Engineer: The target is a rhamnogalacturonan lyase domain-containing protein from Clostridia, possibly just one domain: MSLIFEETKTLTPNDTKTNVPLQFYVAEELEKMKIEFSYSPKNLDDEEKAHKYIDDGFEKYAPEPYRKGYKPWYEYLPVKNLLTVSLDSPDGYIGCAHRQDSRQTHIISETESSRGFIKTRLPSGLYRITINVHALVTDECTFNIKVFGEVKSNA

The starting design is a nanobody, numbered sequentially along its chain: DVQLVESGGGLVQPGGSLRLSCAYSGSIFSVYIQDWYRQAPGKERELVAGIHRRLTDNADSTNYADSVKGRFTISRDSAKNTVYLQMNSLKPEDTAVYYCNADPEFIFFMEDYWGQGTQVTVSS

Co-folded model of the target and the binder:
Amino acid sequence: MSLIFEETKTLTPNDTKTNVPLQFYVAEELEKMKIEFSYSPKNLDDEEKAHKYIDDGFEKYAPEPYRKGYKPWYEYLPVKNLLTVSLDSPDGYIGCAHRQDSRQTHIISETESSRGFIKTRLPSGLYRITINVHALVTDECTFNIKVFGEVKSNA
Amino acid sequence: DVQLVESGGGLVQPGGSLRLSCAYSGSIFSVYIQDWYRQAPGKERELVAGIHRRLTDNADSTNYADSVKGRFTISRDSAKNTVYLQMNSLKPEDTAVYYCNADPEFIFFMEDYWGQGTQVTVSS
Repeated sequence: MSLIFEETKTLTPNDTKTNVPLQFYVAEELEKMKIEFSYSPKNLDDEEKAHKYIDDGFEKYAPEPYRKGYKPWYEYLPVKNLLTVSLDSPDGYIGCAHRQDSRQTHIISETESSRGFIKTRLPSGLYRITINVHALVTDECTFNIKVFGEVKSNA
Repeated sequence: DVQLVESGGGLVQPGGSLRLSCAYSGSIFSVYIQDWYRQAPGKERELVAGIHRRLTDNADSTNYADSVKGRFTISRDSAKNTVYLQMNSLKPEDTAVYYCNADPEFIFFMEDYWGQGTQVTVSS
């Protein structure tokens, strides 16, 4: 497989609840695409900030009466950055990774696709990876994404 | 706690139609990513269709497995916390247990949610 695209970017809490679009061109139809995605740090280590974040989250998302079913705040530690990856091909939306790991590998092809992505042809054209920034809770978080492709052999 | 409840399964003849529903209850969390999976006996669970609202997007994005494109339509009624899978021109190959899967937009939960499934049987 050959490296097609790579990007590294540093995000801050202001990026929370935003999409980061990354476009790249694929010159020839692929048999398989591999996406390697990572970001760091994963955890917010400042316990005082983490406690406040959890309390604010309960206030926003779990007001009374729903709060009765939730555990004490400290059972939700550590508070984490959460970035996910979604993919669009020239033919349409392929899907989104359903993963919270800060290091991920995704495969897309006609015969095999990682969870959250449809099995599909990978035509030549303009692709878009979107980094979905669900939560940025540390002062900075840096992600790296690499896209590898295996060109389809003549059939 | 969050609950996903599938309904609308049943027995239908080839060429028939069914509409599956996935109702989401038990939480005020926005459900951001909703997918339908299916699993036939002895096979792995496979993604059938998805409907996703990516954070700041103004509209849902949808995708479909090639085997169901043009026959199945996924849709969302946000007021009812319900996602639908309209299945037309059903084939025996569509026989499976259909599962609703949802990822809430919420950082405190470590996992996505699955329904218990609804059986779809396409047979003469």

How does it sit?

Analyst: Structures and outcomes here are computed, not measured, so real binding may differ. CDR1 and CDR2 meet the target's strands and its H98 loop. The binder's framework lies against target Y93 and G116 to I118, while CDR3 sets F108 against a helical patch of target Y53, I54, G57, F58 and Y76.

Engineer: The first round combines D35->L, L55->V and I107->R. What happens?

Analyst: The set is predicted to impair binding greatly. In CDR1, leucine cannot keep D35's hydrogen bond to target H98. In CDR2, the shorter valine retains target K17 and T18 but loses N132, V133 and H134. R107 in CDR3 only grazes the target, so the blame could be shared.

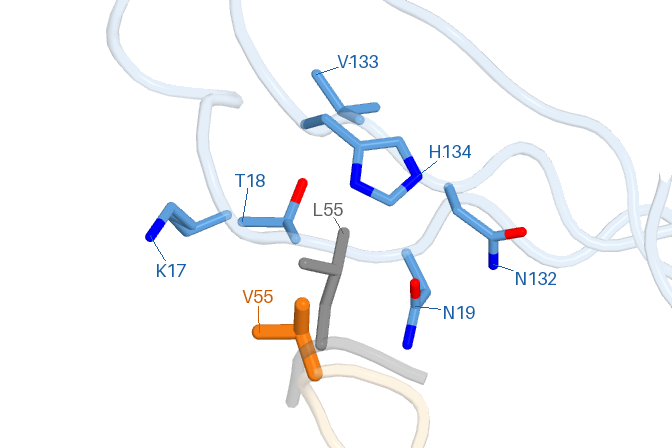
L55->V near target K17, T18 and N132 to H134, with the old side chain gray, the new orange and target residues blue. These views use one predicted model apiece and draw its polar contacts as dashes; a bond that most other predictions lack is treated as absent in the text.

Engineer: What about M110->A in CDR3?

Analyst: Predicted binding is essentially unchanged. Packing on target K80 gives way to a backbone hydrogen bond with target Q100, so the long side chain seems dispensable.

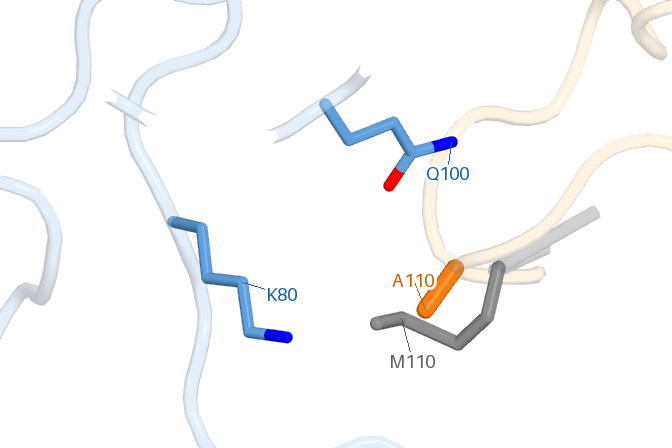
M110->A with target K80 and Q100.

Engineer: And D112->N, also in CDR3?

Analyst: That is predicted to impair binding severely. Asparagine hydrogen-bonds to target H98 but gives up the salt bridge to target R115, and binder R54 loses several contacts too. With the shape so similar, the negative charge is probably what matters.

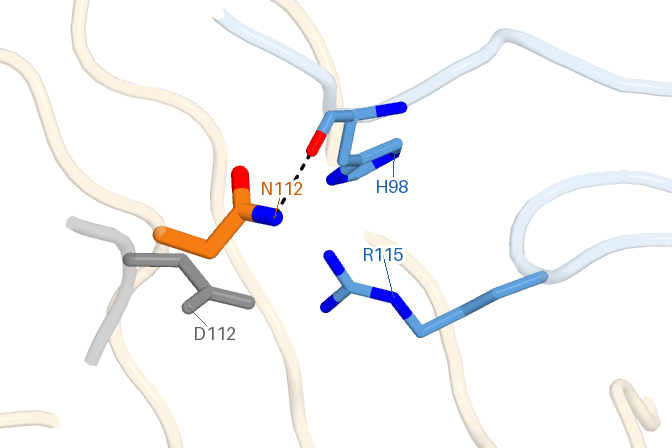
D112->N with target H98 and R115.

Engineer: How does L55->F fare?

Analyst: It leaves predicted binding about level. The ring covers the same target residues as leucine, so there appears to be room. It gains a backbone hydrogen bond to target N19, but binder R54, T56 and D57 lose theirs.

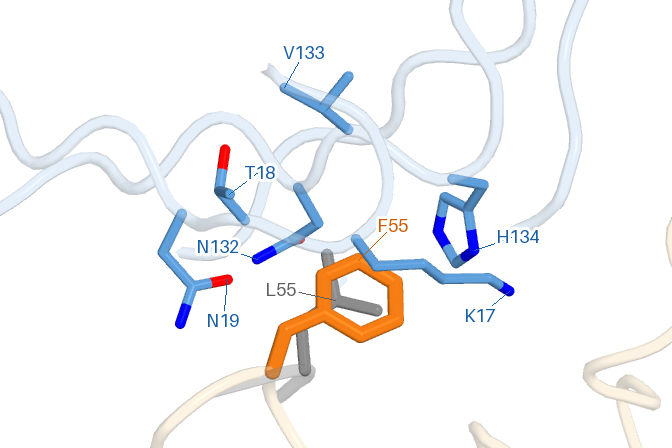
L55->F with target K17 to N19 and N132 to H134.

Engineer: Next come S27->E and D35->P in CDR1, with R54->F in CDR2.

Analyst: Together they are predicted to impair binding heavily, and no reliable placement emerges. S27 only brushed target Y70, but D35 bonded to target H98, and R54 to target N19, S86 and D88. Neither proline nor phenylalanine offers a polar side chain, though the cause is unresolved.

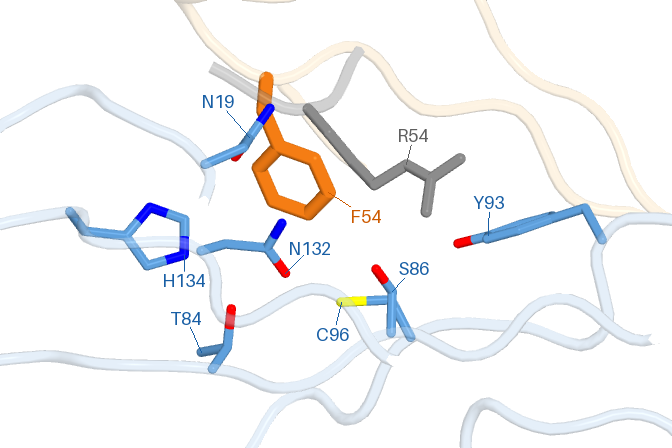
R54->F with target N19, S86 and Y93.

Engineer: What of I28->M, H52->W and F108->L?

Analyst: This trio is also predicted to impair binding greatly, leaving the binder's position uncertain. I28 in CDR1 rested on target Y61, H52 in CDR2 bonded to target Y93, and F108 covered the helical patch. Tryptophan may crowd its site, or leucine may cover too little.

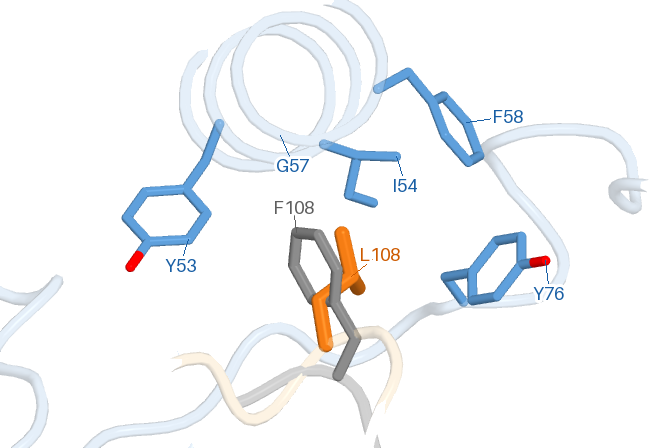
F108->L with target Y53, I54, G57, F58 and Y76.

Engineer: And H52->A alone?

Analyst: It is predicted to impair binding sharply, with no trustworthy complex to inspect. Histidine both packed against and hydrogen-bonded to target Y93. Alanine is presumably too short to occupy that site.

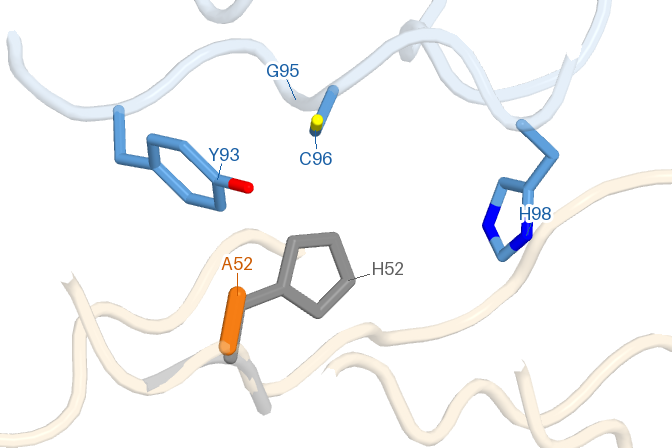
H52->A with target Y93, G95, C96 and H98.

Engineer: Suppose we combine F29->Y, R54->L and T56->L.

Analyst: The combination is predicted to impair binding. Y29 in CDR1 gains packing on target Y61. In CDR2, however, L54 trades arginine's polar network for contact with target C96, and L56 loses the hydrogen bond to target N19. Those losses plausibly outweigh the gain.

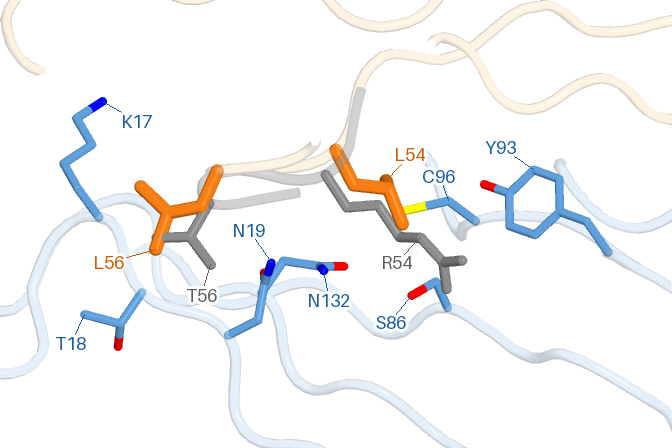
R54->L and T56->L with target N19, S86, Y93 and C96.

Engineer: How about F29->H, I33->S and M110->E?

Analyst: Little change in binding is predicted. H29 reaches target Y61 and Y66, S33 in CDR1 hydrogen-bonds to target H98, and E110 forms a salt bridge with target K80. Meanwhile, position 33 loses target C96 and binder F108 loses target F58, which may offset the new bonds.

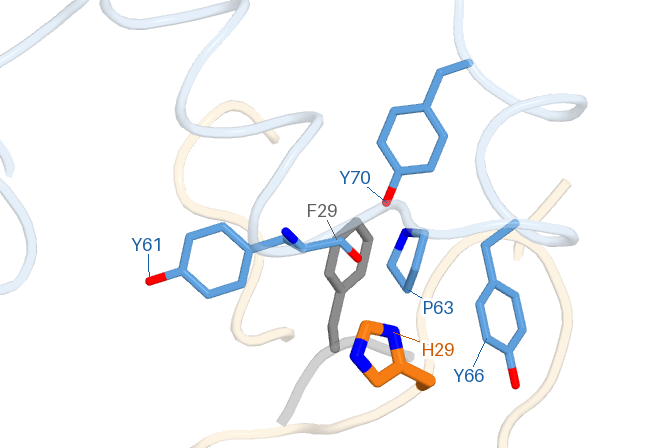
F29->H with target Y61, P63, Y66 and Y70.

Engineer: What do D35->N, R54->N and F108->L do?

Analyst: They are predicted to impair binding badly, and the complex is too uncertain to read. The asparagines remove the charges that faced target H98 and D88, while leucine removes the ring from the helical patch. Any of these could contribute.

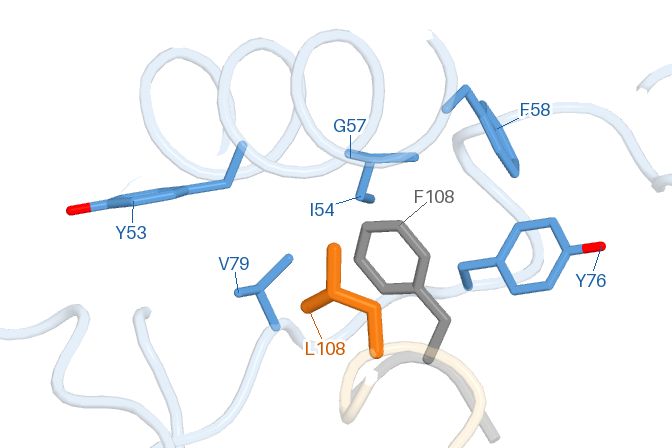
F108->L with target Y53, I54, F58, Y76 and V79.

Engineer: And F29->M by itself?

Analyst: It makes no real difference to predicted binding. Phenylalanine had no stable contact, whereas methionine lies against target Y61, P63 and Y66. Extra packing here seems to add little, and the working design remains the starting one.

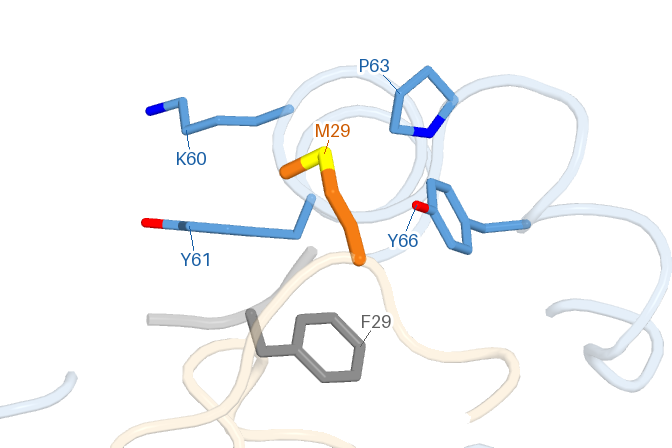
F29->M with target K60, Y61, P63 and Y66, the old binder overlaid on the new pose.

Engineer: What about Y32->F in CDR1?

Analyst: This mutation is predicted to improve binding, and it enters the working design. Either ring packs on target H134, and binder D103 loses its hydrogen bond to target H98, so the contacts don't explain the gain. Perhaps the hydroxyl was costly to bury.

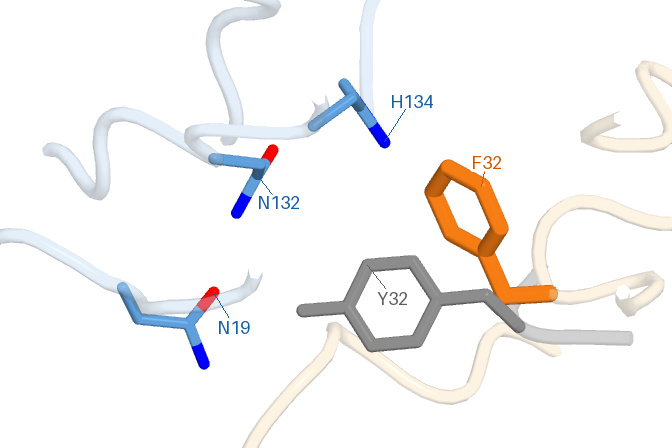
Y32->F with target N19, N132 and H134.

Engineer: Building on that, F109->L in CDR3?

Analyst: Predicted binding holds about steady, so F109 stays. Its ring now rests on target Y76, whereas leucine merely skims target L82. Binder D103 regains its bond to target H98, possibly compensating.

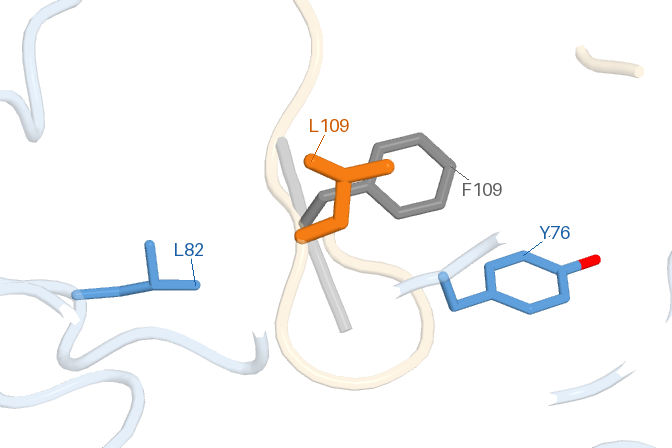
F109->L with target Y76 and L82.

Engineer: And R54->G?

Analyst: Glycine is predicted to impair binding drastically, with no dependable binding position. It removes the hydrogen bond to target S86, the salt bridge to D88 and the packing on Y93. It may also make CDR2 too flexible.

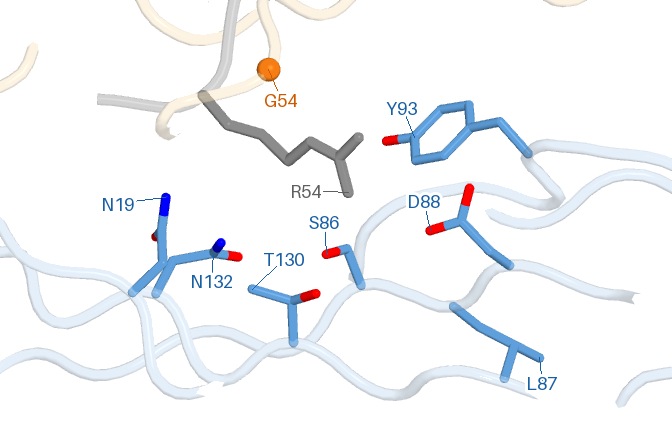
R54->G with target N19, S86, D88 and Y93.

Engineer: Now take D57->H, F108->D and F109->I.

Analyst: These are predicted to impair binding greatly. H57 in CDR2 loses the hydrogen bond to target N19, I109 leaves target Y76, and D108 abandons the helical patch. A charge is a poor match for that nonpolar surface, making D108 a likely, though unproven, contributor.

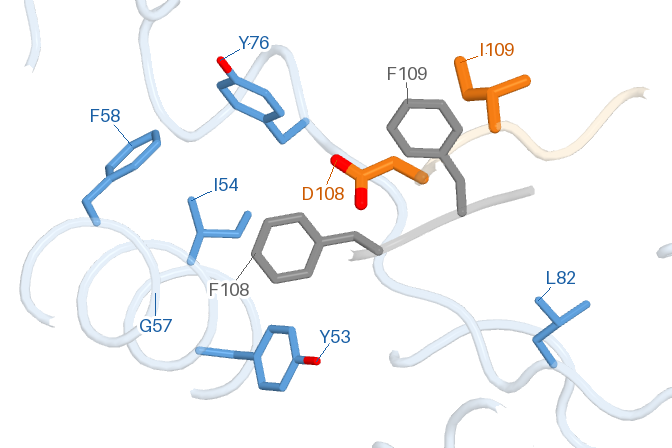
F108->D and F109->I with target I54, F58, Y76 and L82.

Engineer: What about H52->K, D103->F and I107->L?

Analyst: This set is predicted to improve binding and joins the working design. K52 still packs on target Y93 and C96, while its long side chain reaches S86 and N132 for hydrogen bonds. In CDR3, F103 lies along target H98, R99 and Q100, where aspartate hardly made contact, and L107 meets target F58 and Y61. Binder R54 loses its bonds to target N19, S86 and D88, so lysine may partly take over its role. No single mutation can be credited.

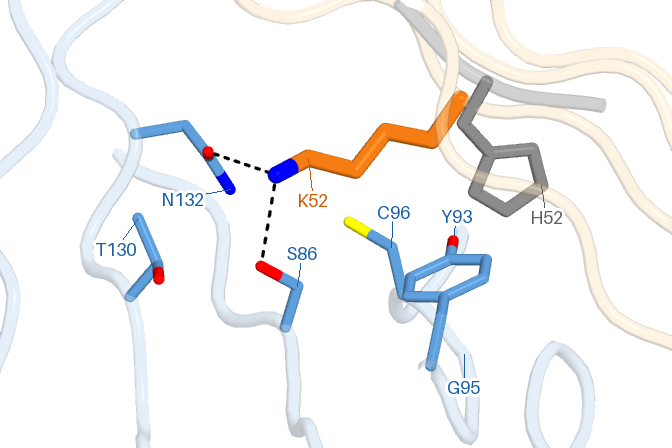
H52->K with target S86, Y93, C96 and N132.

Engineer: From there, I33->P, L55->F and L107->F?

Analyst: The three are predicted to impair binding strongly. The binder shifts, P33 loses target C96 and H98, and F107 leaves target F58 and Y61 for the region around V79 and A135. Binder F32 sheds contacts too. F55 keeps its packing and was tolerated earlier, which points tentatively to the other two.

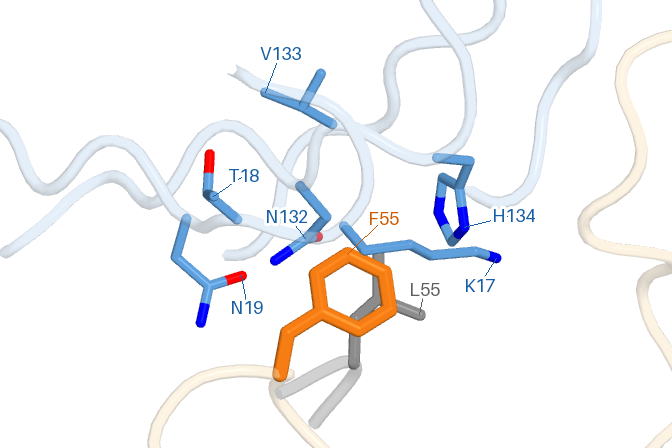
L55->F with target K17 to N19 and N132 to H134.

Engineer: Which design comes out best overall?

Analyst: The one carrying Y32->F, H52->K, D103->F and I107->L. Its interface is confidently modelled, and it is predicted to bind better than the start: DVQLVESGGGLVQPGGSLRLSCAYSGSIFSVFIQDWYRQAPGKERELVAGIKRRLTDNADSTNYADSVKGRFTISRDSAKNTVYLQMNSLKPEDTAVYYCNAFPEFLFFMEDYWGQGTQVTVSS

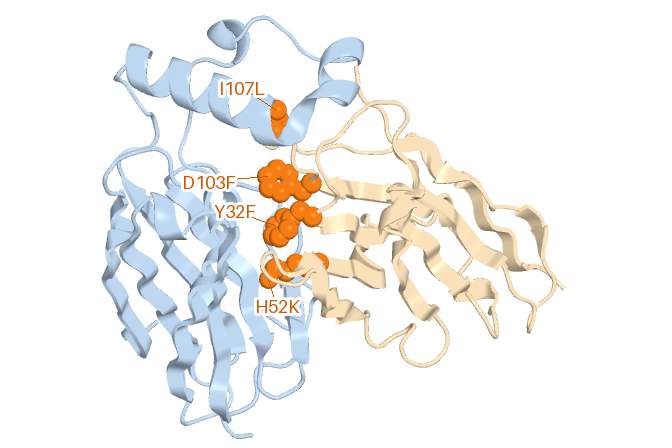
The whole final complex, target pale blue and binder pale orange, with side chains that differ from the start as orange spheres.

Engineer: So what does this target want from a binder?

Analyst: The predictions favor nonpolar packing beside a few well-placed polar groups. Single mutations support phenylalanine at binder position 32 against target H134, a negative charge at 112 facing target R115, and a side chain at 52 long enough to pack on target Y93. They also favor keeping R54, although its polar contacts disappear in the best design. Position 55 accepts leucine or phenylalanine.

Combined mutations suggest, less firmly, K52, F103 and L107 together, an aromatic ring at 108 on the helical patch, and D35 toward target H98. Positions 29, 109 and 110 look more forgiving. The predictions argue against alanine at 52, glycine at 54 and neutralizing 112, and, more tentatively, against a charge at 108 or proline at 33 or 35.